# Antibody Fv design against a Chloroflexota monooxygenase

The target is a monooxygenase from Chloroflexota: MSDMLLQLNFKYNVTSAEYEGAVSPLADQFAAVPGLRWKIWMINETESEAGGIYLFEDEASLKALLESELAAGVMAHPALSDFSVKTFAVMDALTVVTRGPVG

Starting Fv, numbered sequentially along each chain: VH: EVKLVESGPELKKPGETVKISCKASGFTFTDYSINWVKQAPGKGLKWMGWINTETGKPTYADDFKGRFAFSLETSASTAYLQINNLKNEDTATYFCARLGPFGYGLAYWGQGTTLTVSS VL: DIVMTQAPATLSVTPGDRVSLSCRASQSIYKYLYWYQQKSHESPRLLLKYASELESGIPSRFSGSGSGSDFTLTINSVEPEDVGMYYCQNINFNYYTFGGGTKLEIK

Backbone model:
């Protein structure tokens, strides 16, 4: 099964420090997500935009996260809006050439 | 220790202007937004809106779009509520409040500023 | 907009009673529901966040339950110091809504 990428981004309407405080406790929960190989946490303080790039071992584990209680809490979070949820397969040969951290 | 200290009681007449202050201490002022809550005598709590202390952008609840203005003096760690063209219905206690560090509940409250508007 | 309805408006109890206060949202708010206590002549105090998570320093006799649109605050054994107003609040993107409140008083 091919590795799958999730791009999940959104806007926040609180301060960047309020955002970081709200999500910092979730790091351990995301680390325990079945089939998640890694997550890169991203923030653009100037645009009040944040999110992550997630590498999953297969499509089933990616879908399981999106259907989970953890994802439901994020998607319904009162400080977040303008969600962008995109999924991609890894282009393996090209990714290897540029030393992308895949599997 | 997080503290929000509001200015003292105000007695005003209709048509006047009032400016209520909320001085913050015990945290980095620009890290947490300041909310304003109105409580008329014998009535419940009514959220007025908030000001993002990082950006200075205010957000007003529908009933408070108009005569009400939120502002900041960042160098003094102080938020302000200004009410223009005062009406008798503005008689209330006005609280400032701040979110807790790990949740969106209003965990820290000022002591409230009592405003009386009477002829 | 979301309307928060609290019931009953007044609850008269005897110390030691187990009591429950109701809060209903006009649409699903998942678990973004917060409870506050306000004693006479005091500022509100946050009791519970995320419908059921006890705020630091709040006695364990307070608990919360519910998800979606129906929520309950329970005081397992009421103490005389618990007299006051109880408000629920929904927080959503760019708007916060308080319920009308429930007054708790001793018979």
């Amino acid at each position: 099964m091919s590795d799958m990428l999730l791009q999940l981004n959104f806007k926040y309407n609180v301060t960047s420090a309020e955002y970081e405080g709200a999500v910092s406790p979730l790091a351990d929960q995301f680390a325990a997500v079945p089939g998640l190989r890694w997550k890169i946490w991203m923030i653009n303080e100037t645009e009040s935009e944040a999110g992550g790039i997630y590498l999953f071992e297969d499509e089933a584990s990616l879908k399981a996260l999106l259907e989970s209680e953890l994802a439901a809490g994020v998607m319904a979070h009162p400080a977040l809006s303008d969600f962008s949820v995109k999924t991609f397969a890894v282009m393996d040969a090209l990714t290897v050439v540029t030393r992308g951290p895949v599997g | 220790e997080v503290k929000l200290v509001e200015s003292g009681p105000e007695l005003k007449k209709p048509g006047e202007t009032v400016k209520i202050s909320c001085k913050a201490s015990g945290f980095t002022f620009t890290d947490y937004s300041i909310n304003w809550v109105k409580q008329a005598p014998g009535k419940g709590l009514k959220w007025m809106g908030w000001i993002n202390t990082e950006t200075g952008k205010p957000t007003y609840a529908d009933d408070f779009k108009g005569r009400f203005a939120f502002s900041l003096e960042t160098s003094a760690s102080t938020a302000y509520l200004q009410i223009n063209n005062l009406k008798n219905e503005d008689t209330a206690t006005y609280f400032c409040a701040r979110l807790g560090p790990f949740g969106y509940g209003l965990a820290y409250w000022g002591q409230g500023t009592t405003l009386t508007v009477s002829s | 907009d979301i309307v928060m309805t609290q019931a009953p408006a007044t609850l008269s109890v005897t110390p030691g009673d187990r009591v429950s206060l109701s809060c209903r949202a006009s649409q699903s708010i998942y678990k973004y529901l917060y409870w506050y206590q306000q004693k006479s002549h005091e500022s509100p105090r946050l009791l519970l966040k995320y419908a059921s998570e006890l705020e630091s320093g709040i006695p364990s006799r307070f608990s919360g339950s519910g998800s979606g649109s129906d929520f309950t605050l329970t005081i397992n054994s009421v103490e005389p110091e618990d007299v006051g107003m109880y408000y629920c609040q929904n927080i959503n993107f760019n708007y916060y809504t308080f319920g009308g409140g429930t007054k708790l008083e001793i018979k």

All structures and binding effects here are computed predictions, not experimental measurements.

## The light chain at target Pro78, and CDR-H2

Mutant 1 combines heavy T30N with light Y32R and I91L, and is predicted to bind worse than the starting design. Originally, light Tyr32 hydrogen-bonds to the backbone of target Gly73 and lies against Ala76, His77 and Pro78. Light Ile91 also meets that proline, while heavy Thr30 only grazes target Thr15. The mutant cannot be placed reliably, so its contacts are unknown, but a flexible, charged arginine may be a poor substitute for a flat ring here.

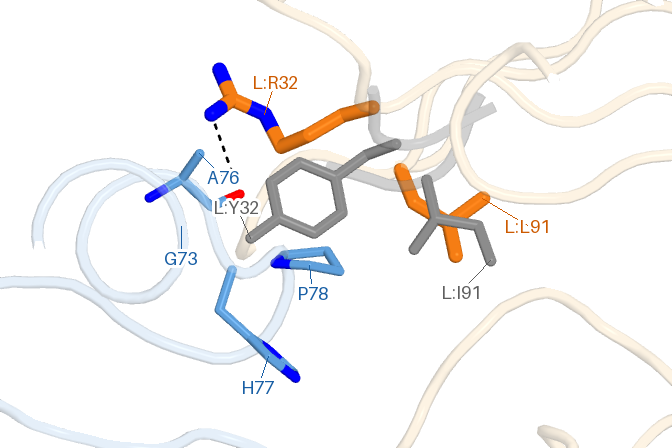
Light Y32R and I91L near target Gly73, Ala76, His77 and Pro78, with old side chains gray, new ones orange and target residues blue. Each close-up shows one of several predicted models, with close polar atoms joined by dashes; some don't hold up in repeat predictions, and the text doesn't count them.

Mutant 2, heavy T53N and E54A, also reduces predicted binding. Heavy Thr53 hardly reaches the target, but heavy Glu54 rests on target Thr15 and hydrogen-bonds to both the backbone and side chain of Ser16. No dependable pose emerges. Alanine cannot make those bonds, which may outweigh any relief from removing a negative charge near target Glu45.

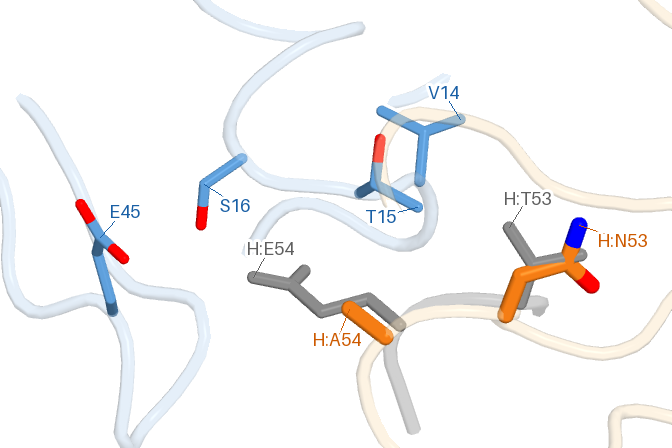
Heavy E54A and T53N beside target Val14, Thr15, Ser16 and Glu45.

## CDR-H3, CDR-L3 and the surface around target Ala79

With heavy E54G and Y104G, mutant 3 is far inferior to the start by the score. It removes both the side chain that binds target Ser16 and the CDR-H3 ring that covers target Val14, Ala22, His77 and Ala79. Its placement is uncertain; lost packing, lost hydrogen bonds and looser loops could all contribute.

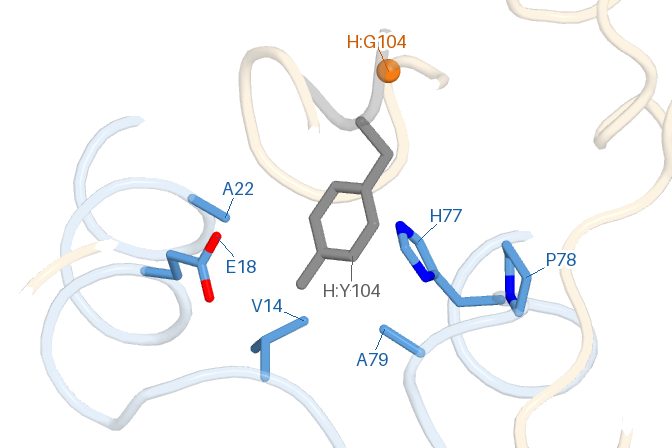
Heavy Y104G with target Val14, Glu18, Ala22, His77, Pro78 and Ala79.

Mutant 4 carries heavy S33L and G103F with light F93Y, and predicted binding is improved, making it the current lead. Heavy Leu33 gives up serine's side-chain hydrogen bond to target Glu18, keeps the backbone one, and packs against Val14 and Glu18. Where glycine made no lasting contact, heavy Phe103 reaches target Val14, Glu18, Ala22, His77 and Ala79, taking over much of the role of heavy Tyr104. Light Tyr93 retains the backbone bond to target Pro78 and adds a hydrogen bond to Ser81. Better nonpolar burial and the added bond are plausible causes, though no change is isolated.

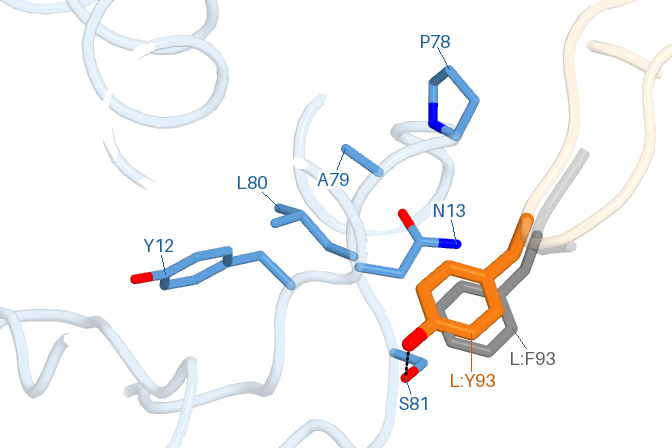
Light F93Y beside target Tyr12, Asn13 and Pro78 through Ser81.

Mutant 5 pairs heavy D31M with light Y93T and is predicted to bind far worse than the current lead. In the lead, heavy Asp31 touches target Ala17 and bonds through its backbone to Thr15, while light Tyr93 spans target Asn13 and Ala79 through Ser81. The new complex is unresolved. Threonine is probably too short to cover that stretch, although the methionine may share the blame.

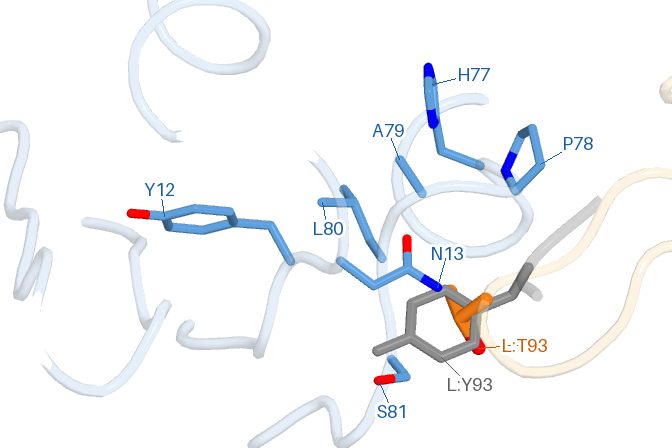
Light Y93T with target Tyr12, Asn13 and His77 through Ser81.

Heavy E54G and F103G, in mutant 6, are computed to be strongly unfavorable. The glycines remove the carboxylate that binds target Ser16 and the ring lying between target Val14 and His77. There is no trustworthy pose to inspect, but the result resembles mutant 3, which also strips heavy Glu54 together with a CDR-H3 aromatic.

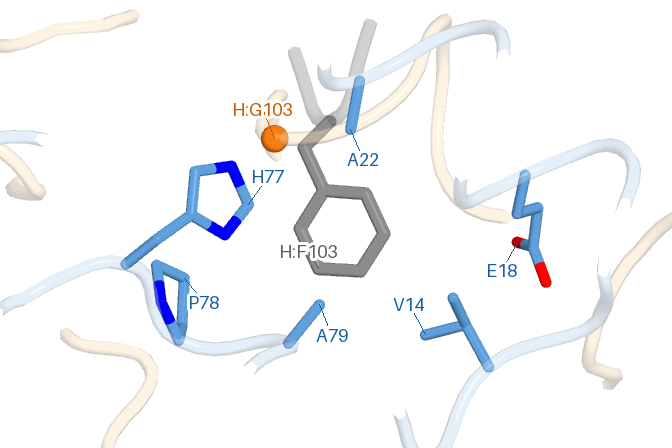
Heavy F103G, laid onto the lead's pose, with target Val14, Glu18, Ala22 and His77 through Ala79.

## The heavy loops along target Thr15 to Pro25

Mutant 7 introduces heavy Y32N and E54N, and predicted binding is sharply reduced. In the lead, heavy Tyr32 leans on target Glu18 and heavy Glu54 bonds to target Ser16 at the start of a helix. Asparagine can form hydrogen bonds, but it may lack the reach for either role. Without a reliable pose, that remains an inference.

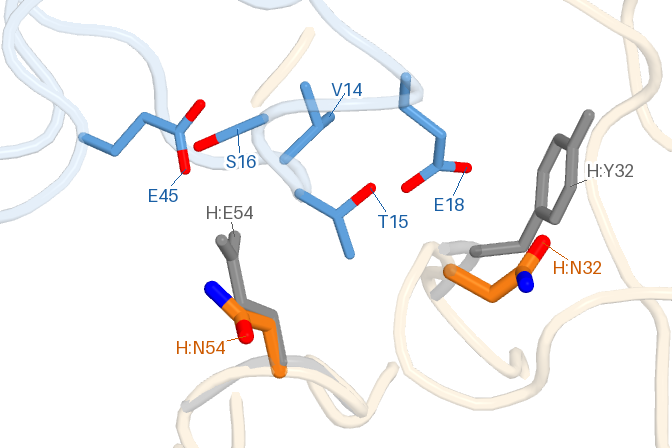
Heavy E54N and Y32N, overlaid on the lead's pose, near target Thr15, Ser16, Glu18 and Glu45.

Mutant 8, heavy F102Y with light N92S, is superior by the score and becomes the current lead. Heavy Tyr102 sits on target Gly21 and Pro25 just as phenylalanine does, and light Ser92, like asparagine, only brushes target Pro78. Heavy Phe103 loses its contact with target Ala22. These contacts do not explain the gain.

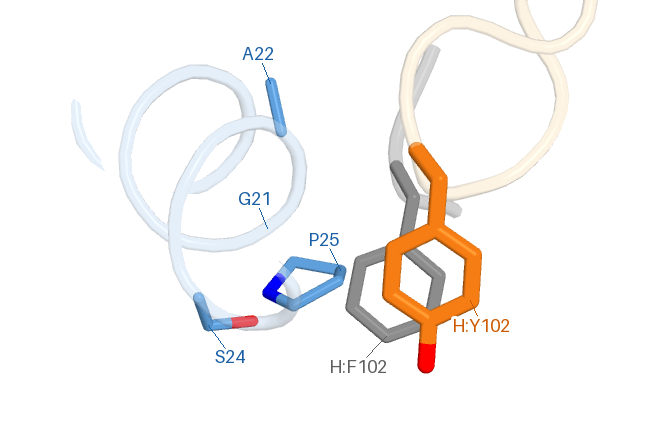
Heavy F102Y against target Gly21, Ala22, Ser24 and Pro25.

Heavy L33M, N52Y and Y102G make up mutant 9 and are expected to hurt binding greatly. Glycine removes the ring on target Gly21 and Pro25, and methionine replaces the branched leucine against target Val14 and Glu18. Heavy Asn52 just skims target Asn13 through Thr15, where a tyrosine might crowd the interface. The binding geometry is too uncertain to separate these possibilities.

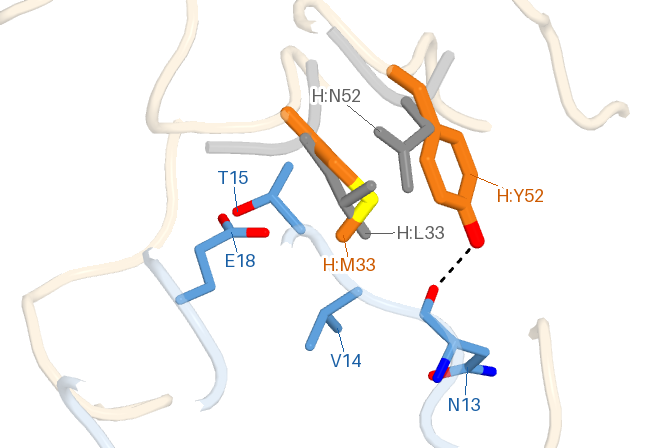
Heavy L33M and N52Y near target Asn13, Val14, Thr15 and Glu18.

## The light loops and target Gly73 to Ser81

Mutant 10 restores starting residues through heavy L33S and F103G and light Y93F, and is predicted to bind far worse. It takes away the leucine and phenylalanine that meet target Val14, along with the hydroxyl available to target Ser81. Although no convincing pose results, the reversal supports the value of mutant 4's changes as a group.

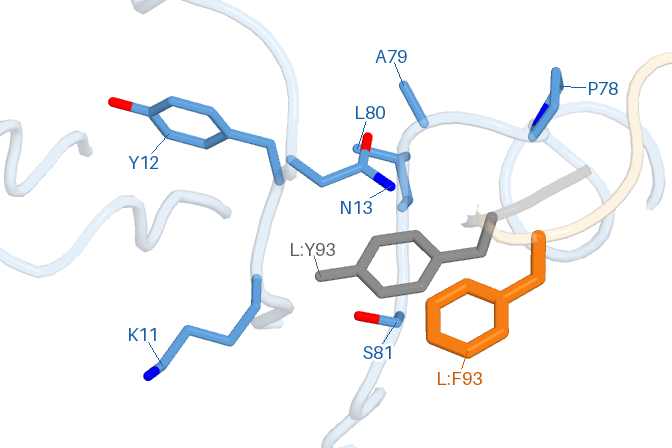
Light Y93F with target Lys11 through Asn13 and Pro78 through Ser81.

In mutant 11, heavy D31L and T53N with light Y93L greatly reduce predicted binding. The replaced heavy residues lie by target Thr15 and Ala17, and light Tyr93 lines the target loop ending at Ser81. The new contacts cannot be assigned. Leucine has neither a flat face nor a hydroxyl, so hydrophobicity alone may not suffice at light 93, but as in mutant 5, heavy Asp31 is lost too.

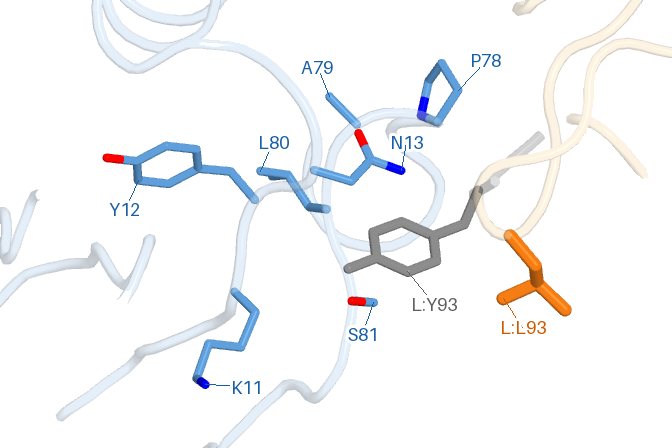
Light Y93L with target Lys11 through Asn13 and Pro78 through Ser81.

Mutant 12 brings light Y30G, S52T and Y96R, is predicted to bind better, and takes over as the current lead. Glycine gives up the hydrogen bond from light Tyr30 to target Glu69 and its packing on Gly73 and Ala76. Light Tyr32 also releases target Gly73, Ala76 and His77. Light 52 makes no steady contact before or after, and light Arg96 grazes target Val14 where tyrosine had no lasting contact. Meanwhile, light Tyr93 gains a backbone hydrogen bond to target Asn13 and packing on Pro78. The light chain may settle better around CDR-L3 once CDR-L1 lets go, though which change drives this is unknown.

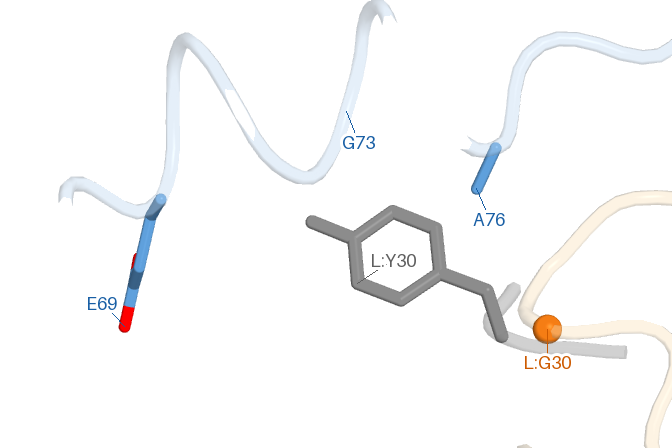
Light Y30G near target Glu69, Gly73 and Ala76.

## Heavy Asn52 and the flanks of light Tyr93

Mutant 13, with heavy N52M and Y102F and light S92Y, is far inferior by the score. Heavy Asn52 and light Ser92 make only glancing contact in the lead, with target Asn13 through Thr15 and Pro78 respectively. The mutant finds no well-defined pose. Since heavy Phe102 packs on target Gly21 and Pro25 in an earlier lead, added bulk at the other two sites seems the likelier cause.

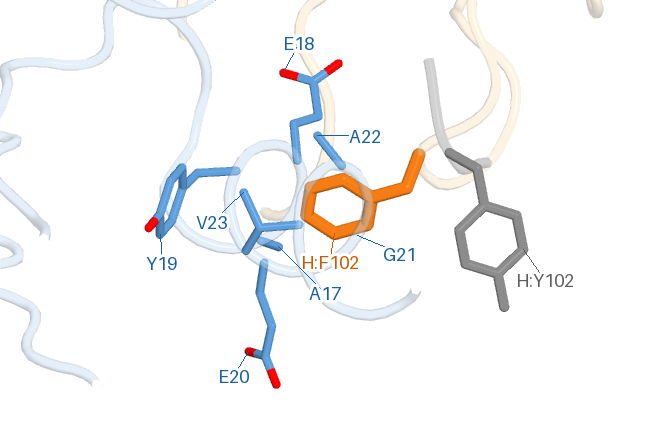
Heavy Y102F, superimposed on the lead's pose, along target Ala17 through Val23.

Light I29V and N94D leave predicted binding essentially unchanged in mutant 14 and are not carried forward. Neither position holds a steady target contact before or after. Light Asn94 hydrogen-bonds to target Asn13 in the starting design, but that bond is already absent from the current lead, which may explain the tolerance.

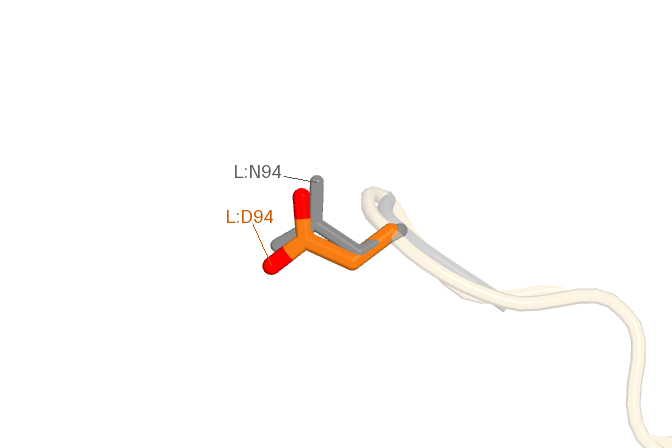
Light N94D, with no target residue close enough to draw.

Mutant 15 combines heavy N52L and light I91L, which are computed to be highly unfavorable. In the lead, heavy Asn52 lightly touches target Asn13 through Thr15, and light Ile91 just reaches target Pro78. Such slight contacts do not account for the loss, and the mutant's pose is undetermined. Asparagine's polarity or isoleucine's branching may help shape the loops.

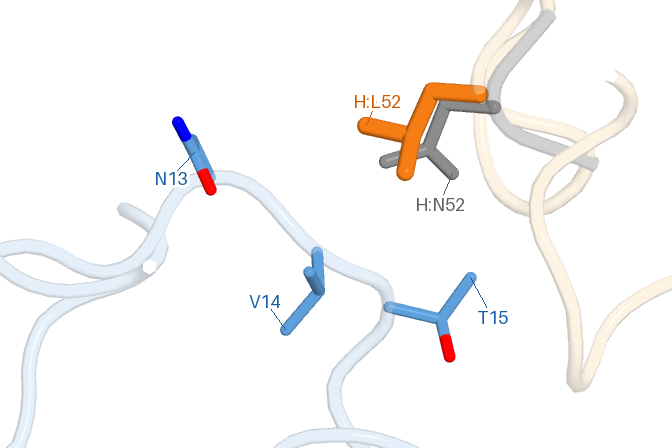
Heavy N52L beside target Asn13, Val14 and Thr15.

## Heavy 33 and 103 around target Val14

Mutant 16 carries heavy L33S and F103T with light S92N, and is predicted to bind much worse. Heavy Ser33 regains its side-chain hydrogen bond to target Glu18 but lacks leucine's packing, heavy Thr103 makes no sustained contact, and light 92 still only skims target Pro78. Heavy Trp50 and Tyr104 now meet target Val14, with the tyrosine also on Ala79. However, heavy Tyr102 loses target Pro25 and light Tyr93 stops packing on target Pro78. The substitute contacts apparently cannot replace those of leucine and phenylalanine.

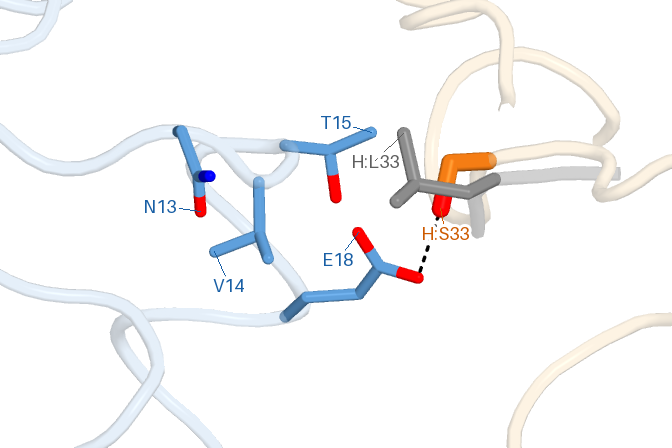
Heavy L33S with target Asn13, Val14, Thr15 and Glu18.

Heavy L33W, Y102F and F103Y, in mutant 17, are expected to hurt binding severely. In the lead, heavy Leu33 and Phe103 converge on target Val14, while heavy Tyr102 covers target Gly21 and Pro25. No credible placement is found. Tryptophan may overfill the shared space, or a hydroxyl at heavy 103 may be buried without a partner, and the hydroxyl lost at heavy 102 could also matter.

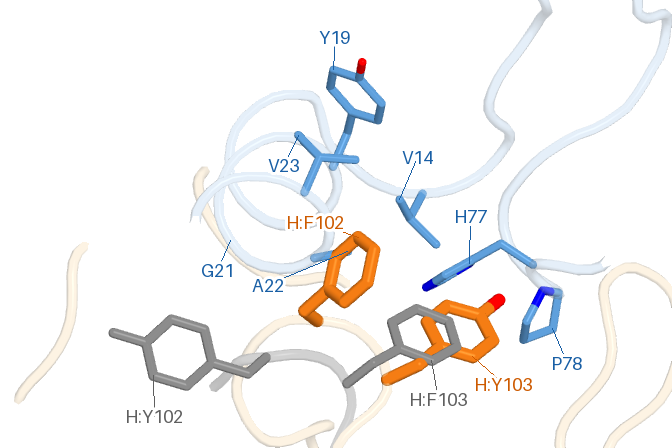
Heavy F103Y and Y102F, laid onto the lead's pose, near target Val14, Gly21, Ala22, His77 and Pro78.

## The whole interface

The best design overall is mutant 12, carrying heavy S33L, F102Y and G103F and light Y30G, S52T, N92S, F93Y and Y96R. It is predicted to bind far better than the start, with moderate confidence in the modelled interface.

Its sequence: VH: EVKLVESGPELKKPGETVKISCKASGFTFTDYLINWVKQAPGKGLKWMGWINTETGKPTYADDFKGRFAFSLETSASTAYLQINNLKNEDTATYFCARLGPYFYGLAYWGQGTTLTVSS VL: DIVMTQAPATLSVTPGDRVSLSCRASQSIGKYLYWYQQKSHESPRLLLKYATELESGIPSRFSGSGSGSDFTLTINSVEPEDVGMYYCQNISYNYRTFGGGTKLEIK

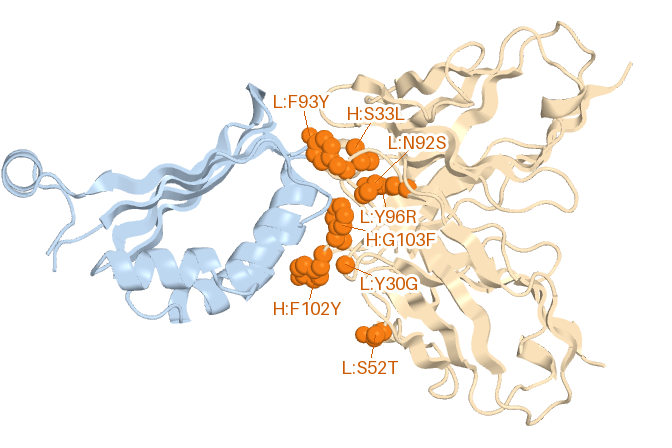
The final complex, with the target pale blue, the binder pale orange and side chains that differ from the start as orange spheres.

The predictions favor a nonpolar center, with leucine at heavy 33 against target Val14 and Glu18 and phenylalanine at heavy 103 bridging target Val14 and His77 through Ala79. Beside it, they favor tyrosine at light 93, covering target Asn13 and Pro78 through Ser81 with both packing and hydrogen bonds, and a ring at heavy 102 over target Gly21 and Pro25.

Every lead also keeps heavy Asp31, Tyr32, Trp50 and Glu54 along target Asn13 through Glu18, and light Tyr32 on target Pro78. Heavy 54 appears to suit a long hydrogen-bond acceptor for target Ser16, despite the nearby target Glu45. The contacts of light Tyr30 look dispensable, and light 29 and 94 tolerate conservative changes.

The predictions disfavor shrinking the central aromatics, enlarging heavy 33 and 103 together, and replacing heavy Asn52 with hydrophobic or bulky side chains. Every mutant combines several changes, so each preference at a single position is an inference from those combinations.